# Substitutions in a minibinder against a Streptomyces Uma2 family endonuclease

Target sequence: MPASNAERSGPLEHQQFAVRMRNALEADARRATRDELQVEVETNVFFKPDKSSFLTPDFLVRRGLPGADAFADDTVLVGEVVSGPHNHRLDRRMYRYAEAGVPWYWQVELDPNKAWDVTAVRAYELFTVDQSGHTVKPLRPTAYVRVGEWEPGDLGIEFPEPFAMSVSWEDLAF

Starting binder sequence: MSEEEKKQKAIRILQREYYEALRRGRKEDAEIAIEFILYVHNNDEPVEESAEKHEKATPYGARLAKLVREGLR

Modelled complex:
Amino acid sequence: MPASNAERSGPLEHQQFAVRMRNALEADARRATRDELQVEVETNVFFKPDKSSFLTPDFLVRRGLPGADAFADDTVLVGEVVSGPHNHRLDRRMYRYAEAGVPWYWQVELDPNKAWDVTAVRAYELFTVDQSGHTVKPLRPTAYVRVGEWEPGDLGIEFPEPFAMSVSWEDLAF
Amino acid sequence: MSEEEKKQKAIRILQREYYEALRRGRKEDAEIAIEFILYVHNNDEPVEESAEKHEKATPYGARLAKLVREGLR
Repeated sequence: MPASNAERSGPLEHQQFAVRMRNALEADARRATRDELQVEVETNVFFKPDKSSFLTPDFLVRRGLPGADAFADDTVLVGEVVSGPHNHRLDRRMYRYAEAGVPWYWQVELDPNKAWDVTAVRAYELFTVDQSGHTVKPLRPTAYVRVGEWEPGDLGIEFPEPFAMSVSWEDLAF
Repeated sequence: MSEEEKKQKAIRILQREYYEALRRGRKEDAEIAIEFILYVHNNDEPVEESAEKHEKATPYGARLAKLVREGLR
């Protein structure tokens, strides 16, 4: 399915949250000394060199200098903010990032019926197999598999990949 | 335990073994673990059927299947 350049931004609260997440992650990303990392919001992730195919995650982390375009090959994490029932559009976006090889996918759940409180943050790691030579072949060679989940009752978000992150709930609160 | 709960628990067990295989530099074992994880995650069949197939495929797959079964008891 084609990526849509007419992609609508979600509720205003999604954009506001994405900015909070970007601010919360930026200091930790700067301390990551192996790569120059950029934490960005509402930035197209291009799947092809000619920029003909892209999606716009709510937030992302990529390698590269400020101002450079975000290509999937240089993108280490994409994040999506959700606030409604599960839908197949979200599954298709997740699949597209997986197909492109983006190593990390985060999902942030907000509850519009509870003043847009964060209800969960979930981290997913991309798993991929080389399909050649396998005797027990999965239906698809790749998937995002959940490896972390945090809720406001926890002390905050601590996670070592793609860089050491420490995020307090106060940093994310409206 | 629902089938979805069994799948999630199986995946956690297999992820632990995957990271252990990676830590020890056992690339073939790590690939078998990923294959099993993705099979459970992506295929629409019960965990026990997935475990049976992996058990028959390789010796490491049999060890993983045993760990999964033990963890689901």

The target was a Uma2 family endonuclease from an unclassified Streptomyces. Its site comprised strands bearing Glu125, Phe127 and Val145, and the intervening loop from Val129 to Pro141. The 73-residue binder met the strands with helix 1, both strands and loop with helix 2, and the loop with helix 3.

All structures and effects on binding were computed rather than measured, and may be mistaken. Each mutant was made from and compared with the baseline, the best design up to that point, and its substitutions were retained only where stated. Below, residues belong to the binder unless assigned to the target.

## Helices 1 and 2 around target Phe127 and Val129

Gln15Arg had a large positive predicted effect. In helix 1, Gln15 had rested against target Phe127. Arginine preserved that contact, reached target Val147 and formed a salt bridge with target Glu125. Its long aliphatic stem and charged tip probably suited this hydrophobic patch bordered by an acid. The mutant became the baseline.

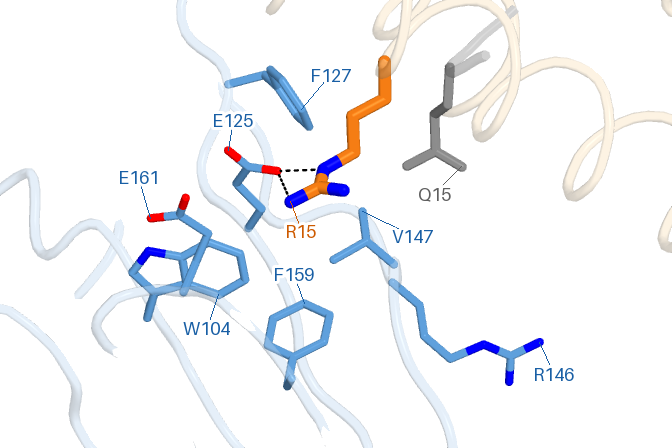
Gln15Arg beside target Glu125, Phe127 and Val147, with the old side chain in gray, the new in orange and target residues in blue. Dashes in these pictures mark polar contacts in a single prediction; only those that persist from model to model count as bonds in the text.

The mutant combining Arg15Val, Ile34Leu and Asn43Tyr was far inferior by the score. Val15 and Leu34 kept their predecessors' hydrophobic partners, but the salt bridge disappeared. In the loop after helix 2, Tyr43 replaced a hydrogen bond to the target Leu139 backbone with packing against target Pro138 and Leu139. The lost charge was a plausible cause, although it was not tested separately.

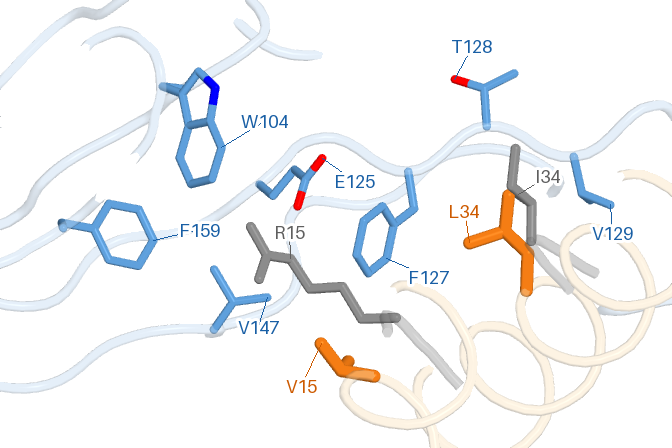
Arg15Val and Ile34Leu with target Glu125, Phe127, Val129 and Val147.

Glu31Tyr left predicted binding essentially unchanged. This helix 2 position stayed against target Val129 but lost its hydrogen bond to the target Asp130 backbone. That bond may have contributed little, or new ones between Glu35 and target Thr135 may have compensated.

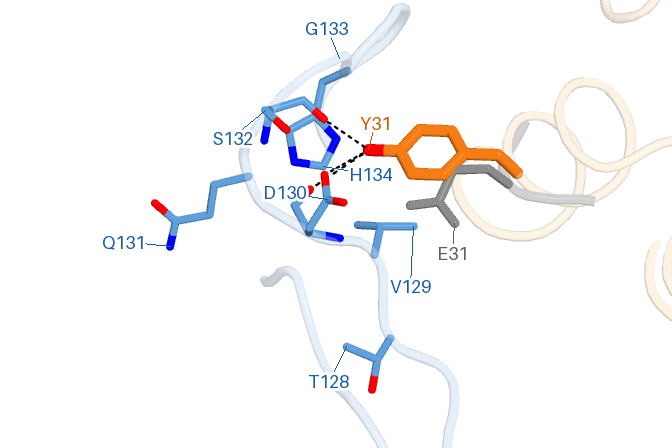
Glu31Tyr near target Val129 and Asp130.

Predicted binding was reduced by Tyr18Arg, Ile34Ala and Tyr39Phe together. Arg18 still met target Phe127, and Phe39 still lay along target Val136 to Pro138, whereas the small Ala34 only grazed target Phe127 and Val129. Tyr19 also lost its hydrogen bond to target Glu125. Looser packing around the strand could have contributed, but no single substitution could be blamed.

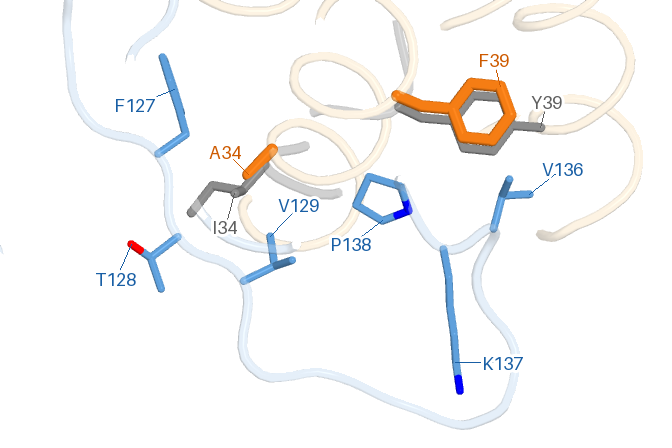
Tyr39Phe and Ile34Ala with target Phe127, Val129, Val136 and Pro138.

Combining Glu31Tyr, Ile32Thr and Ala57Thr had a negative predicted effect. Tyr31 now scarcely reached target Val129 and Asp130, and Thr32 lost a marginal contact with target His134. In helix 3, Thr57 settled against target Val136, which Glu35 released. Since Glu31Tyr alone had been neutral, the threonines or the combination were implicated, perhaps because threonine is poorly suited to helices.

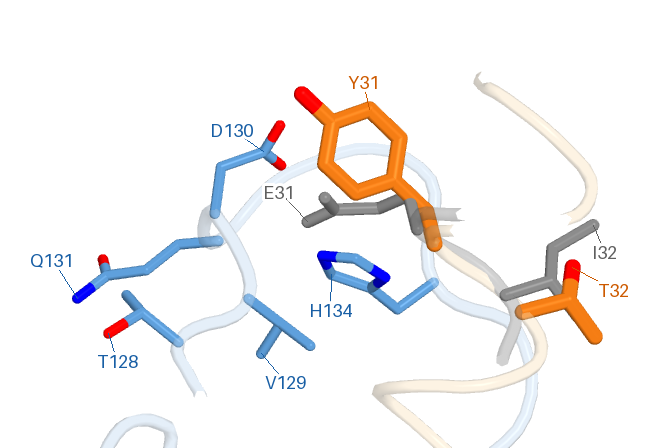
Glu31Tyr and Ile32Thr near target Val129, Asp130 and His134.

Glu31Lys was about level with the baseline by the score. Lysine maintained packing with target Val129 and hydrogen-bonded to the backbone of target Ser132 instead of Asp130. Tolerance of glutamate, tyrosine and lysine suggested that charge mattered little here.

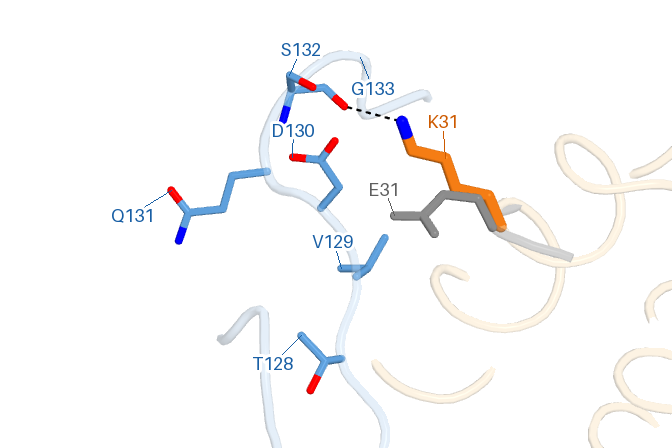
Glu31Lys beside target Val129, Asp130 and Ser132.

## Helix 2 and its neighbors along the target strands and loop

With Arg15Met, Leu38Tyr and His41Tyr, predicted binding was greatly reduced. The mutant could not be placed reliably, so its contacts were unknown. In the baseline, Leu38 nestled among target Phe127, Val129, Pro138 and Ala143, while His41 hydrogen-bonded to the target Tyr144 backbone. The tyrosines may have crowded this surface, and methionine could not supply the Arg15 salt bridge.

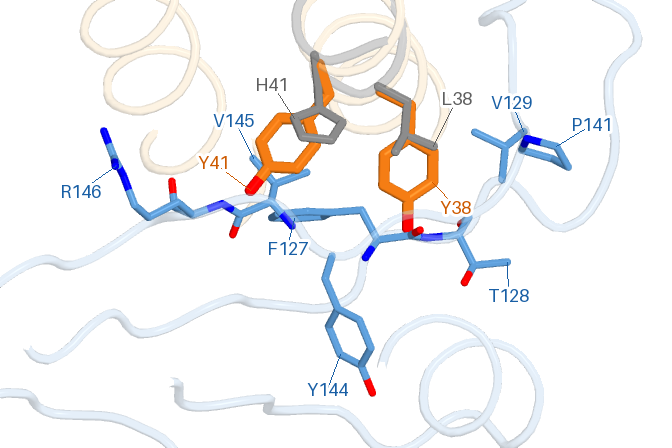
Leu38Tyr and His41Tyr laid onto the baseline pose, with target Phe127, Val129, Tyr144 and Val145.

Asn43Arg, Lys53Leu and His54Asp gave a mutant that was inferior by the score. None of the new residues held a stable contact. The hydrogen bond from Asn43 to target Leu139 was lost, as were the packing of His54 and the faint contact of Lys53 with target Val136. Aspartate was probably a poor partner for that valine, though its share of the effect was unresolved.

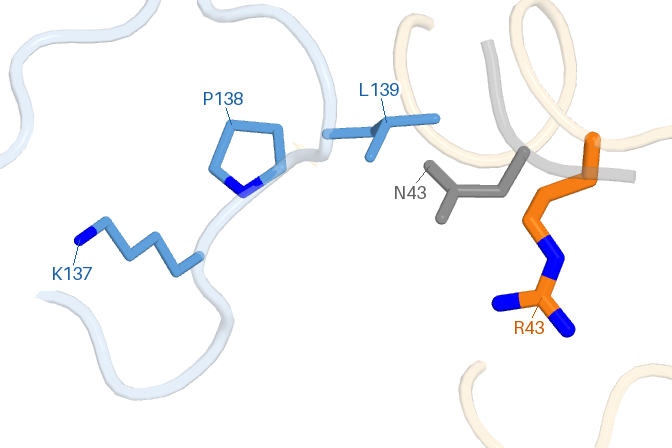
Asn43Arg near target Lys137, Pro138 and Leu139.

The predicted effect of Ile37Tyr was strongly negative. Ile37 had bridged target Phe127 and Val145 from helix 2, and no dependable binding arrangement emerged after its replacement. A longer, rigid side chain with a polar tip probably did not fit this hydrophobic space.

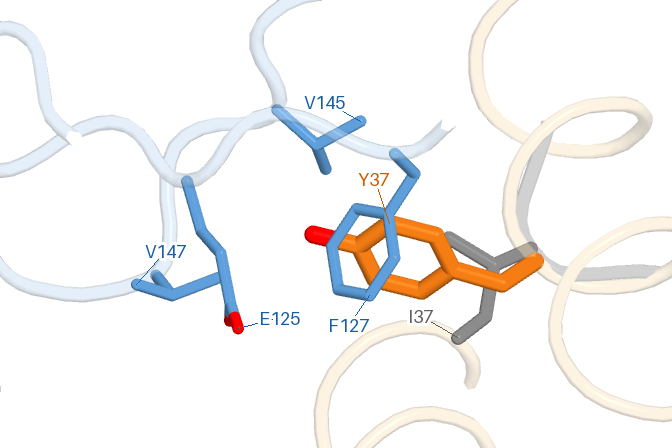
Ile37Tyr superimposed on the baseline pose, with target Phe127 and Val145.

Tyr19Arg, Ile34Trp and Asn43Tyr sharply reduced predicted binding. The original residues had provided hydrogen bonds to target Glu125 (Tyr19) and Leu139 (Asn43), and packing against target Phe127 and Val129 (Ile34). Crowding by tryptophan was conceivable, but the modelled complex was too uncertain to reveal a cause.

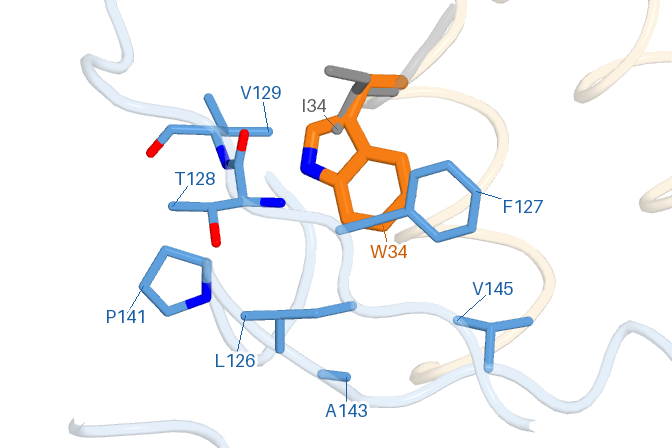
Ile34Trp laid onto the baseline pose, with target Phe127, Thr128 and Val129.

Predicted binding was about the same after Arg15Lys, His41Ala and Asn42Gln. Lysine lost target Val147 but preserved the salt bridge and the contact with target Phe127, consistent with a need for positive charge. Ala41 still touched target Val145 without bonding to target Tyr144. Asn42 had hydrogen-bonded to the target Arg140 backbone, and the longer Gln42 added that of target Leu139, possibly offsetting the losses.

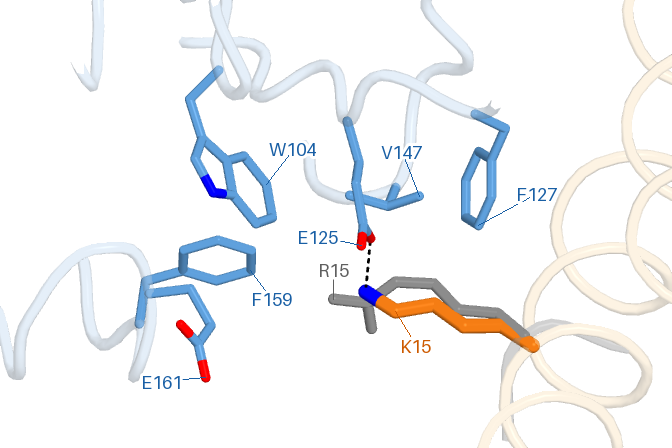
Arg15Lys with target Glu125, Phe127 and Val147.

Asn43Val had no appreciable predicted effect. Valine gave up the hydrogen bond to the target Leu139 backbone and merely brushed that residue. Neighboring Asn42 took over the bond, which may explain the tolerance.

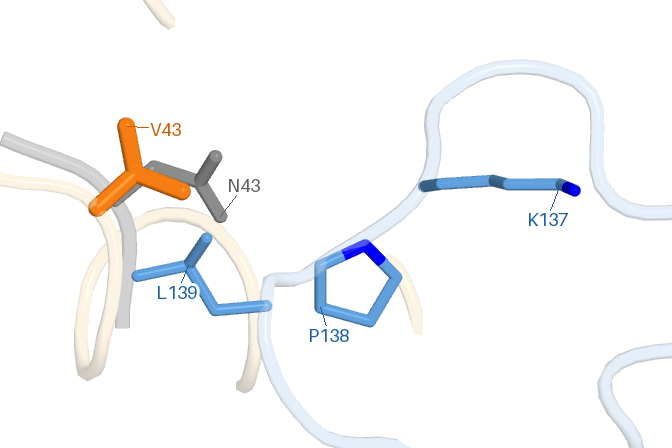
Asn43Val beside target Pro138 and Leu139.

By the score, the mutant carrying Glu35Tyr, Asn43Tyr and His54Gln was inferior. Position 35 moved from target His134 and Val136 to target Leu139, while Tyr43 left that leucine for target Lys137 and the Pro138 backbone. Gln54 disengaged from target Val136, and Leu38 lost part of its packing. The new loop contacts apparently did not make up for those surrendered.

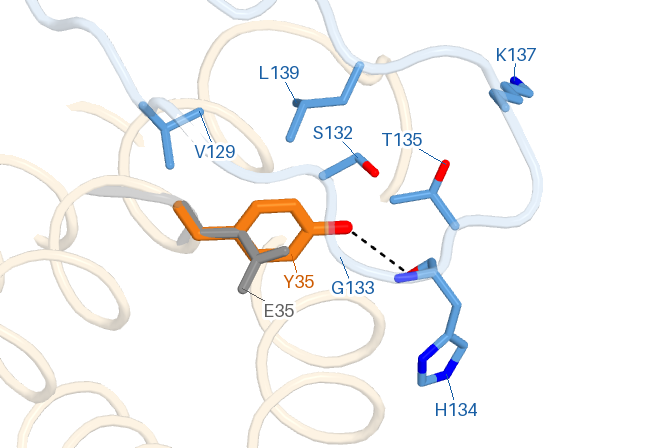
Glu35Tyr with target His134, Thr135 and Leu139.

Ile34Ala, His41Gln and Asn42Gln together improved predicted binding. Gln42 again hydrogen-bonded to the backbones of target Leu139 and Arg140, and lay against the latter. Gln41 kept target Val145 but not the bond to target Tyr144, and Ala34 made only glancing contacts where isoleucine had packed. The contacts did not fully explain the gain, and Ile34Ala and Asn42Gln had appeared earlier in inferior and neutral mutants, respectively. All three substitutions entered the baseline.

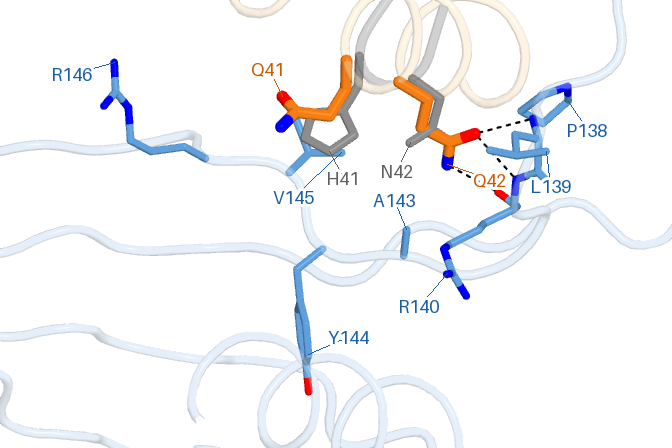
Asn42Gln and His41Gln with target Leu139, Arg140, Tyr144 and Val145.

Against this baseline, Tyr18Val, Leu38Ile and Gln41Val had a negative predicted effect. Val18 still reached target Phe127, Ile38 exchanged target Pro141 for Thr128 and Thr142, and Val41 shifted from target Val145 to Ala143. These contacts offered no clear explanation, although the new β-branched side chains may have suited the helices less well.

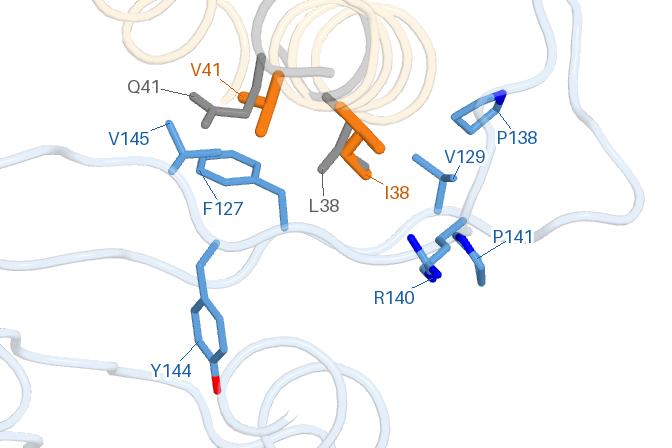
Leu38Ile and Gln41Val with target Phe127, Val129, Pro138 and Val145.

## The whole interface

The best design carried Gln15Arg, Ile34Ala, His41Gln and Asn42Gln, and was far superior to the start by the score.

Final binder sequence: MSEEEKKQKAIRILRREYYEALRRGRKEDAEIAAEFILYVQQNDEPVEESAEKHEKATPYGARLAKLVREGLR

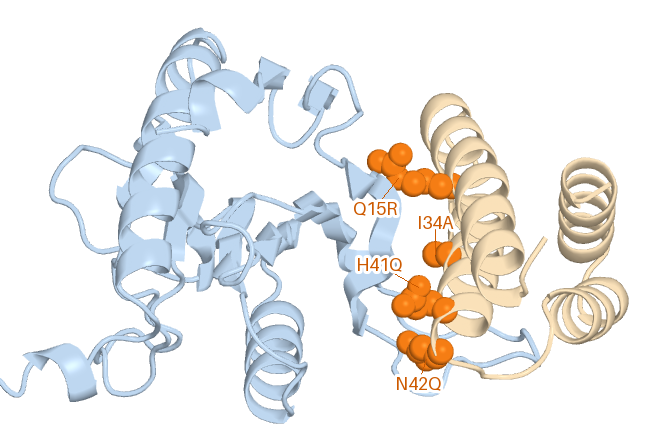
The final complex, with the target in pale blue, the binder in pale orange and side chains differing from the start as orange spheres.

The predictions favored a long, positively charged residue at position 15, pairing with target Glu125 while covering target Phe127. In the confidently modelled final interface, Tyr18 and Tyr19 supported that patch, aliphatic Ile37 and Leu38 formed the hydrophobic center, and Tyr39, Lys53 and His54 gathered around target Val136. Glutamine at 42, bonding to the target loop backbone, was favored in combination with Ala34 and Gln41. Positions 31 and 43 tolerated the single substitutions tried.

The clearest thing to avoid was tyrosine at 37. On the less direct evidence of combined substitutions, the predictions also disfavored an uncharged residue at 15, large aromatics at 34 or 38, and loss of the helix 3 contact with target Val136.